# An antibody Fv against a sponge kinesin light chain

A largely helical surface that mixes carboxylates and arginines with tyrosines and aliphatic side chains poses a chemical problem: a binder has to cover the nonpolar parts without leaving buried charges unpaired. Here that surface belonged to kinesin light chain from Amphimedon queenslandica, possibly a single domain of it. All structures and outcomes came from computation, not from experiment.

Target sequence: YCCGAERNVVALRLLYRVMYLIMLTLGEDHPEMSNVDFNIGLLLSNAGHYEESQAYLESARRLQNK

Starting Fv: VH: EVQLVESGGDLVKPGGSLKLSCAASGFTFSRYVMSWVRQTPDKRLEWVATINRSGSSTYYPDTVKGRFTISRDNAKNTLYLQMSSLKSEDTAMYYCTRDLLGNDYVPMPMRYWGQGTSVTVSS VL: NIMMTQSPSSLAVSAGEKVTMNCKSSQSLYNDILEEYALAWYQQKPGQSPKLLIYWASKRESGVPDRFTGSGSGTDFTLTISSVQTEDLAVYYCHQYVSYDSQTFGGGTKLEIK

Folding the sequences together gives this model.
Amino acid sequence: YCCGAERNVVALRLLYRVMYLIMLTLGEDHPEMSNVDFNIGLLLSNAGHYEESQAYLESARRLQNK
Amino acid sequence: EVQLVESGGDLVKPGGSLKLSCAASGFTFSRYVMSWVRQTPDKRLEWVATINRSGSSTYYPDTVKGRFTISRDNAKNTLYLQMSSLKSEDTAMYYCTRDLLGNDYVPMPMRYWGQGTSVTVSS
Amino acid sequence: NIMMTQSPSSLAVSAGEKVTMNCKSSQSLYNDILEEYALAWYQQKPGQSPKLLIYWASKRESGVPDRFTGSGSGTDFTLTISSVQTEDLAVYYCHQYVSYDSQTFGGGTKLEIK
Repeated sequence: YCCGAERNVVALRLLYRVMYLIMLTLGEDHPEMSNVDFNIGLLLSNAGHYEESQAYLESARRLQNK
Repeated sequence: EVQLVESGGDLVKPGGSLKLSCAASGFTFSRYVMSWVRQTPDKRLEWVATINRSGSSTYYPDTVKGRFTISRDNAKNTLYLQMSSLKSEDTAMYYCTRDLLGNDYVPMPMRYWGQGTSVTVSS
Repeated sequence: NIMMTQSPSSLAVSAGEKVTMNCKSSQSLYNDILEEYALAWYQQKPGQSPKLLIYWASKRESGVPDRFTGSGSGTDFTLTISSVQTEDLAVYYCHQYVSYDSQTFGGGTKLEIK
């Protein structure tokens, strides 16, 4: 339970670094950003931040439909 | 093409209120952190307010905290700045800005700036 | 609150000359998530809005000529223009964005072309 919370923080930090690297290499609107937003949404749901999680999941859906 | 168009600037007396708007187009508005930055007559730039992607978190410097409120309507692609208890020090050109990359947890610089809307607070 | 000091406040050079301007912060601008320094440079030409030139200390924004170079680390940062062009007439601002609660611009460096 404590390990899960620490892994969520580590995972979020990694996802924000990946988001930056995708922007640098592929562009801010590249479809790969969808995977980043989706995983942020999952981590936020696991942390109980359901409204923000839904916003990220909807963003991921919009990027896929591009 | 990314466009940010500010409006609502006016001449206002001290103690007055004013609401600025910024119409956004050319990008997915709800994916980006937005800010207001002002430029005073002496050409200094001052950060005024920042709002995260969903609007759930807002940030202000002490100089405007409690007097200014940043908000957004993601359905209308519009950013707002509600200003109250205006002082002469608030006289400036107010710029709407979009960040580099819509990152709620790592701050980013301002990639796009509007043309600004002018606010003058004078007796 | 992080203070940002730019120097010089103004300078005048001839076209083709190399220009260096400095920005110093009162605290380290290091971001451990990105392993970068949270420092940007903006150019504001007369009558225009600021334009992003350099972000994270050394990354050049798209469309910015390669004569513009950002460098530095910790608290000391430099913008260099290797061969100044007449269209580079502007005020240049540095900006720290270490946290969402605190963002600070430097006072600016005005560049004039003789």

Numbering runs sequentially along each chain rather than following an antibody scheme. Binder residues carry HC (heavy chain) or LC (light chain), and unprefixed residues belong to the target. Each variant was compared with the parent, the best design up to that point.

## The edges of the interface

Engineered together into the starting design, HC p.Arg31Val, HC p.Ser54His and LC p.Tyr55Met greatly loosened predicted binding. HC Arg31 had formed a salt bridge with Asp29 and a hydrogen bond to the Glu28 backbone. HC Ser54 had hydrogen-bonded to Glu52, and LC Tyr55 had rested against Leu24. The variant could not be placed reliably on the target, and no single mutation could be blamed.

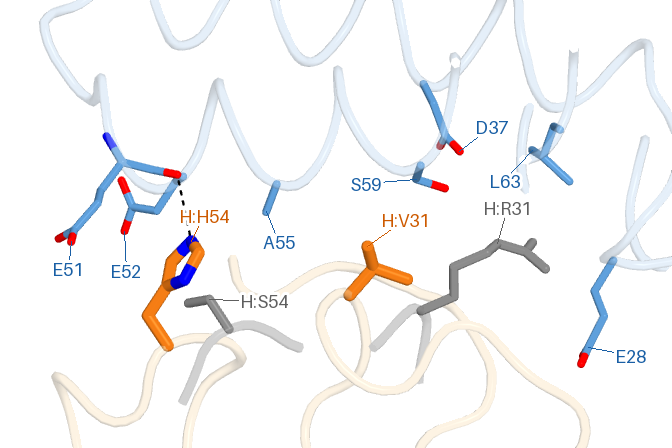
HC p.Arg31Val and HC p.Ser54His near Glu28, Asp37 and Glu52, with old side chains gray, new ones orange and target residues blue. Throughout, dashed lines are the polar contacts of just the one model drawn; the discussion ignores those that don't recur across predictions.

The call for HC p.Arg31Tyr with LC p.Ile33Tyr and LC p.Glu35Asp was that predicted binding fell sharply. In the parent, LC Ile33 lay against Arg13 and LC Glu35 paired with Arg17. The set removed a positive charge, enlarged a packing residue and shortened an acidic one. Any of these might have mattered, but the model gave no dependable arrangement to inspect.

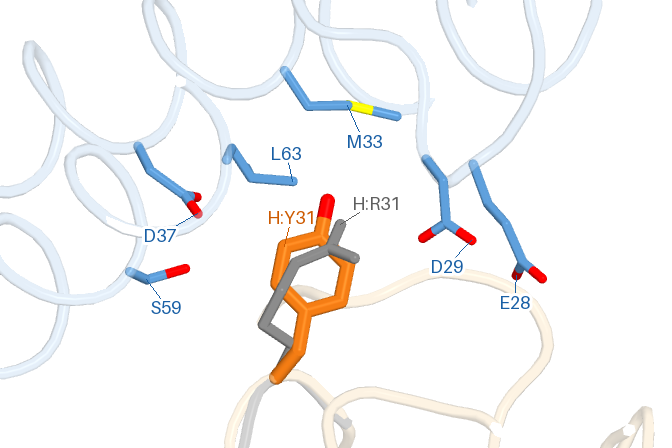
HC p.Arg31Tyr near Glu28, Asp29 and Asp37, with the variant laid onto the parent's pose.

When HC p.Asn52His, HC p.Ser56Thr and HC p.Arg111Asn were introduced, the modelled complex was weaker. HC Asn52 had only grazed Glu52, HC Ser56 had hydrogen-bonded to it, and HC Arg111 in CDR-H3 had paired with Glu28. Losing that charge pair was one possible cause, although the binding geometry was uncertain and the mutations were not separated.

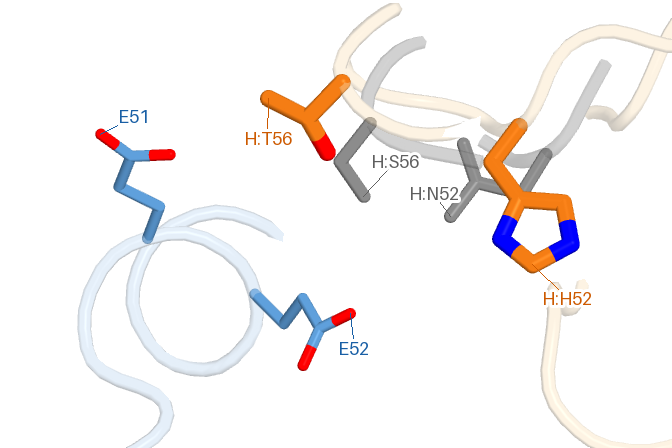
HC p.Ser56Thr and HC p.Asn52His beside Glu51 and Glu52.

The LC p.Tyr55His variant was predicted to keep roughly the parent's affinity. At this framework position, histidine leaned on Tyr20 where tyrosine had leaned on Leu24, perhaps an even trade. Elsewhere, HC Arg31 exchanged its contacts with Glu28, Asp29 and Leu63 for a salt bridge to Asp37. The starting design remained the parent.

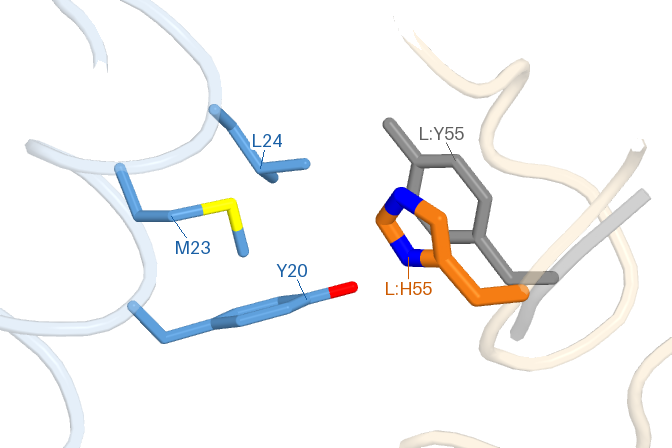
LC p.Tyr55His near Tyr20, Met23 and Leu24.

## CDR-H2 and CDR-H3 around Tyr56

For HC p.Arg53Ile, the computed effect on binding was favorable. The CDR-H2 arginine had paired with Asp37, hydrogen-bonded to Ser59 and packed against Tyr56. Isoleucine kept the Tyr56 packing and added contact with Glu52, while HC Arg31 switched from Asp29 to Asp37. The lost salt bridge may have been affordable because this second arginine took it over. This variant became the parent.

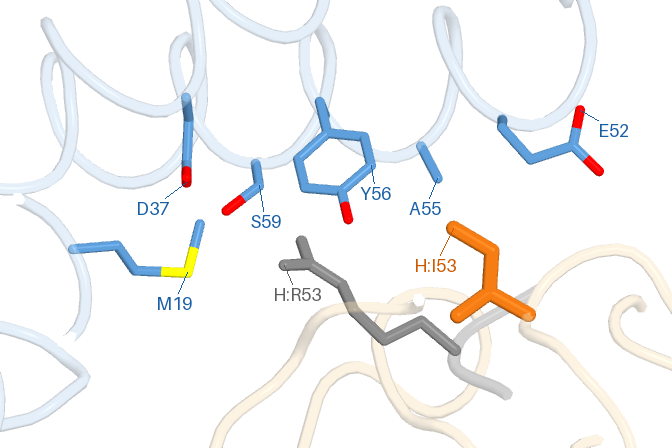
HC p.Arg53Ile among Asp37, Glu52, Tyr56 and Ser59.

Built into that parent, HC p.Asp104Thr loosened predicted binding. The CDR-H3 aspartate sat uncomfortably near the like charge of Glu52, but it hydrogen-bonded to Tyr56 through both side chain and backbone. Threonine only brushed Tyr16 and Tyr56, and hydrogen bonds from HC Tyr32 to Glu28 and HC Ser56 to Glu52 also disappeared. Removing the repulsion was apparently not enough when so little replaced the old contacts.

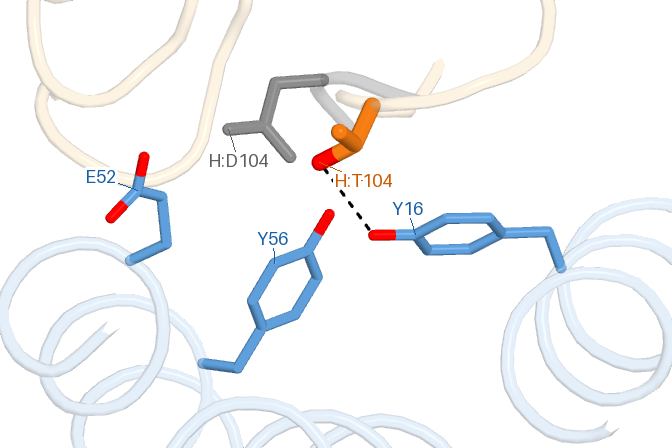
HC p.Asp104Thr near Tyr16, Glu52 and Tyr56.

The call for HC p.Ile53Arg, HC p.Asp104Tyr and LC p.Glu36Met together was that predicted binding rose. HC Tyr104 lay against Leu44, His49, Glu52 and Tyr56, hydrogen-bonded to His49 and kept the backbone bond to Tyr56. A neutral ring plausibly suited this partly nonpolar spot beside a carboxylate.

The restored HC Arg53 paired with Asp37 and hydrogen-bonded to Glu52 and Tyr56, while HC Arg31 regained Asp29. LC Met36 made no lasting contact, whereas the glutamate had bonded to Tyr20. This comparison could not apportion the gain, and all three mutations were carried forward.

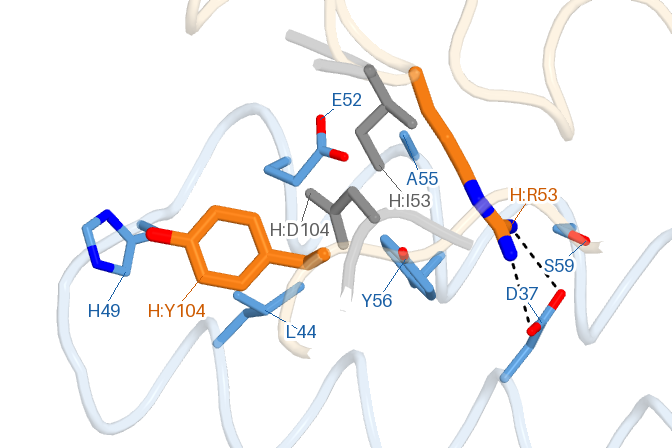
HC p.Asp104Tyr and HC p.Ile53Arg with Asp37, Leu44, His49, Glu52 and Tyr56.

When HC p.Asn103Ile was introduced, the modelled complex was about as tight as before. Isoleucine gave up a hydrogen bond to Tyr16 but extended the packing to Met19 and Ile40. Its neighbor HC Tyr104 traded packing on Glu52 and Tyr56 for Leu12 and Ile40. Gains and losses seemed to cancel, and the asparagine stayed.

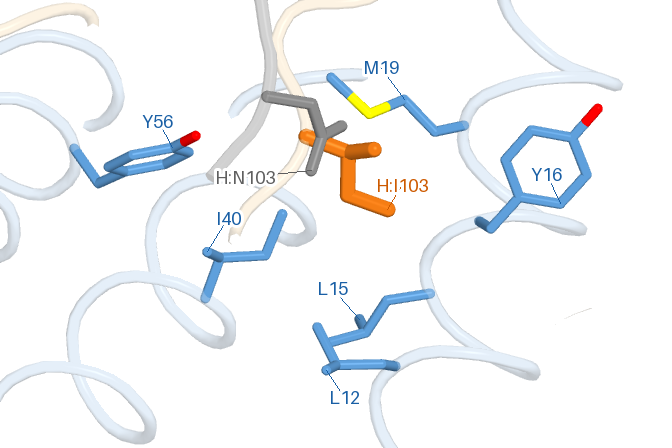
HC p.Asn103Ile near Tyr16, Met19 and Ile40.

The HC p.Tyr104Ala variant was predicted to lose affinity. Alanine held no persistent contact with the target, so the ring's packing and the hydrogen bonds to His49 and Tyr56 were gone. Because only this position changed, the result suggested that the tyrosine itself contributed.

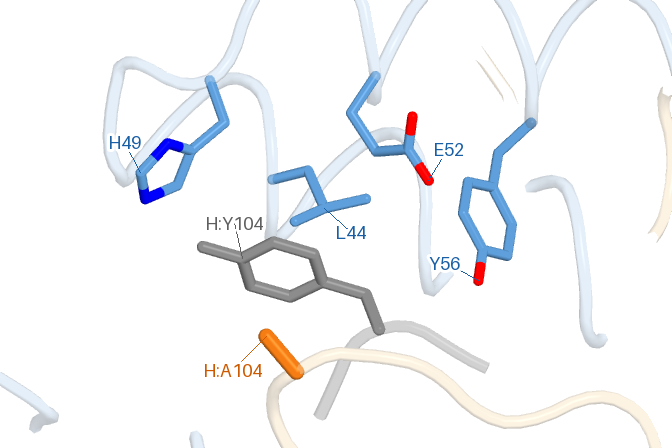
HC p.Tyr104Ala facing Leu44, His49, Glu52 and Tyr56.

For HC p.Tyr104Gln, the computed effect was strongly unfavorable. Glutamine retained the packing and backbone bond with Tyr56 but lost Leu44, His49 and Glu52. The salt bridge from LC Glu35 to Arg17 and the contact of LC Lys59 with Tyr20 also went. A flexible amide seemed a poor substitute for the ring, and the more distant losses might explain why it fared worse than alanine.

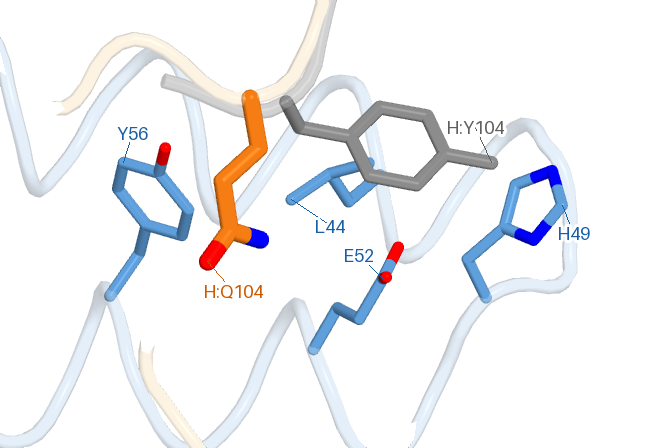
HC p.Tyr104Gln facing Leu44, His49, Glu52 and Tyr56.

## The patches at Tyr16 and Leu44

Engineered into the parent, LC p.Leu34Val tightened predicted binding. This CDR-L1 position had touched Arg17 and Tyr20 at the start, but by now it rested against Tyr16, as did the valine. The shorter side chain may have fitted more easily, though the unchanged contacts did not explain the gain. The variant became the new parent.

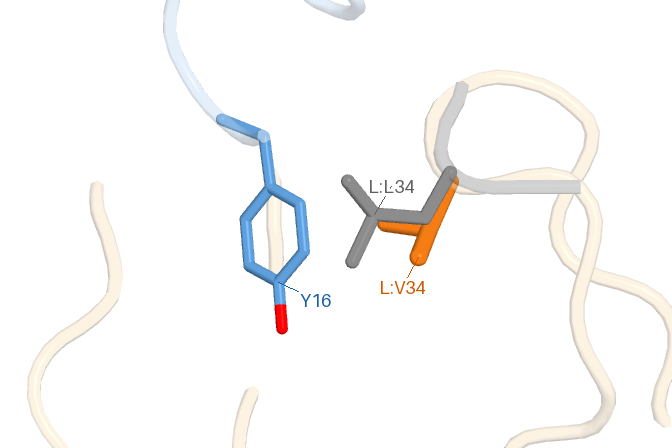
LC p.Leu34Val against Tyr16.

The call for HC p.Tyr104Asp, a return to the starting residue, was a steep drop in predicted binding. Tyrosine had covered Leu44, His49 and Glu52, and with aspartate no trustworthy complex emerged. The likely cost was twofold: the ring was lost, and a negative charge returned to a position beside Glu52.

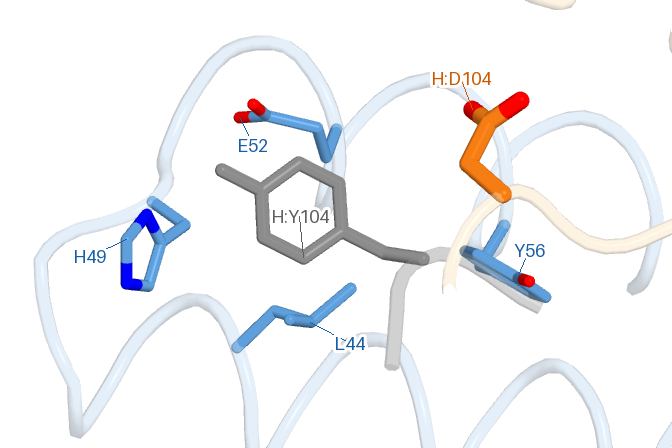
HC p.Tyr104Asp near Leu44, His49, Glu52 and Tyr56.

## The acidic patches at Glu52 and Asp29

When HC p.Ser54Arg was introduced, the modelled complex was far weaker. The CDR-H2 serine had nestled against Glu51 and Glu52, hydrogen-bonding to the latter through both hydroxyl and backbone. Arginine offered a complementary charge, yet its variant found no well-defined position on the target. Its bulk probably outweighed any attraction.

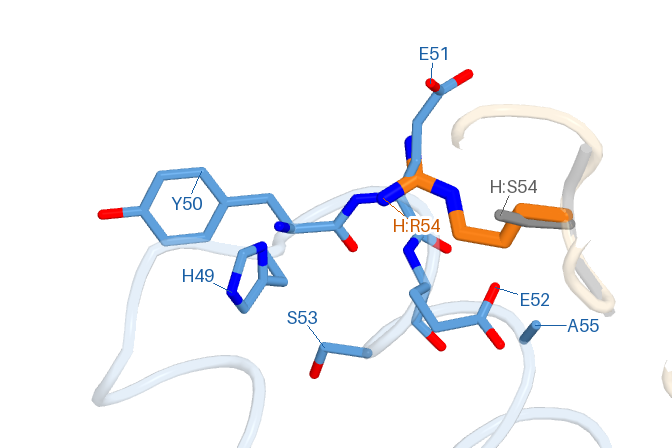
HC p.Ser54Arg near Glu51, Glu52 and Ala55, with the variant superimposed on the parent's pose.

The HC p.Arg31Lys variant was predicted to lose much of the parent's affinity. In CDR-H1, arginine bridged Asp29 and Asp37, hydrogen-bonded to Ser59 and the Glu28 backbone, and packed against Ser59 and Leu63. Lysine kept only Glu28 and Asp29, and HC Tyr32 lost its bond to Asp29. Charge alone seemed insufficient, presumably because an ammonium group cannot span as many partners as a broad guanidinium.

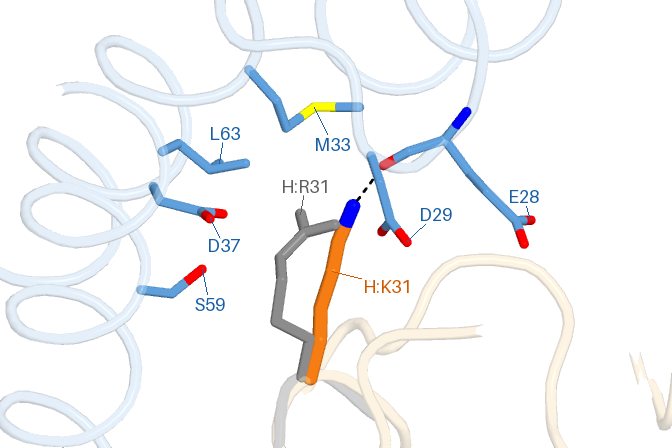
HC p.Arg31Lys among Glu28, Asp29, Asp37, Ser59 and Leu63.

For HC p.Arg31Ser, the computed effect was unfavorable. Serine kept only the hydrogen bond to Ser59, abandoning both salt bridges, and HC Tyr32 again let go of Asp29. LC Met36 picked up a contact with Tyr16. The result supported a need for arginine, although the contacts did not clearly explain why serine cost less than lysine.

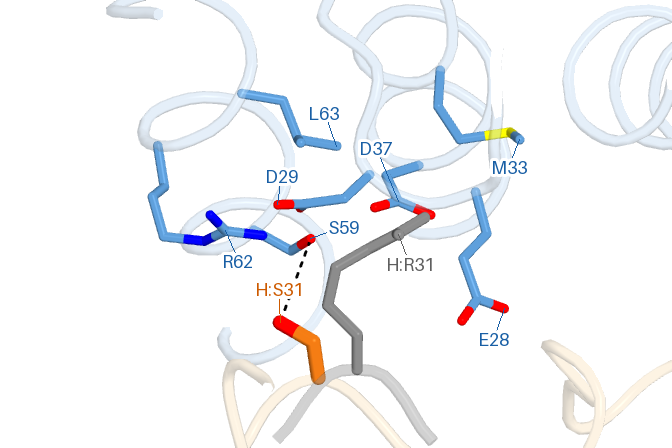
HC p.Arg31Ser near Asp29, Asp37, Ser59 and Leu63.

Placed in the parent, HC p.Ser54Leu greatly loosened predicted binding. Leucine touched Glu51 and Ala55 but made neither of serine's hydrogen bonds to Glu52. HC Arg31 also lost its packing on Ser59 and Leu63, and HC Tyr32 its bond to Asp29. As with arginine, a larger side chain appeared to disturb a close polar fit.

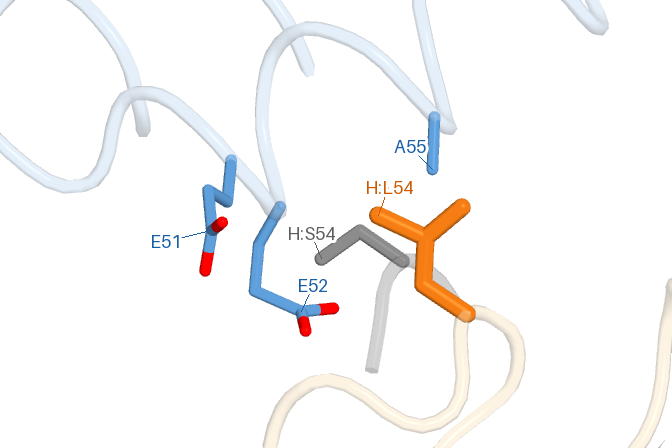
HC p.Ser54Leu beside Glu51, Glu52 and Ala55.

## The whole interface

The best design was the LC p.Leu34Val variant, which also carried HC p.Asp104Tyr and LC p.Glu36Met, with HC Arg53 back as it began. Its interface was modelled with confidence, and it was predicted to bind far better than the starting design.

Final Fv: VH: EVQLVESGGDLVKPGGSLKLSCAASGFTFSRYVMSWVRQTPDKRLEWVATINRSGSSTYYPDTVKGRFTISRDNAKNTLYLQMSSLKSEDTAMYYCTRDLLGNYYVPMPMRYWGQGTSVTVSS VL: NIMMTQSPSSLAVSAGEKVTMNCKSSQSLYNDIVEMYALAWYQQKPGQSPKLLIYWASKRESGVPDRFTGSGSGTDFTLTISSVQTEDLAVYYCHQYVSYDSQTFGGGTKLEIK

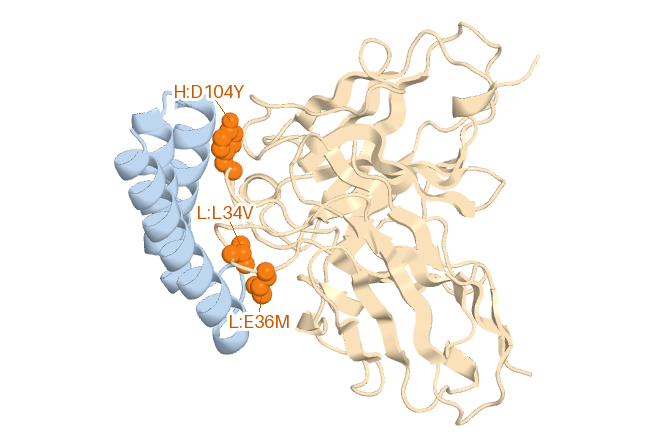
The final complex, with the target pale blue, the binder pale orange and side chains that differ from the start as orange spheres.

The predictions favored three heavy-chain anchors: an arginine at HC 31 spanning Asp29 and Asp37, a tyrosine at HC 104 covering Leu44 and His49, and a small serine at HC 54 hydrogen-bonded to Glu52. On the light chain, they preferred valine to leucine at LC 34, against Tyr16. HC Arg98 and HC Arg111 paired with Glu28, and LC Glu35 with Arg13 and Arg17, though none of these was tested alone. There was more freedom at HC 53 (arginine or isoleucine), HC 103 (asparagine or isoleucine) and LC 55 (tyrosine or histidine).

The predictions argued against bulk at HC 54, against exchanging the HC 31 arginine even for lysine, and against small, flexible polar or acidic replacements for the HC 104 ring. Near this target's carboxylates, they favored the right reach and hydrogen-bonding shape over positive charge alone.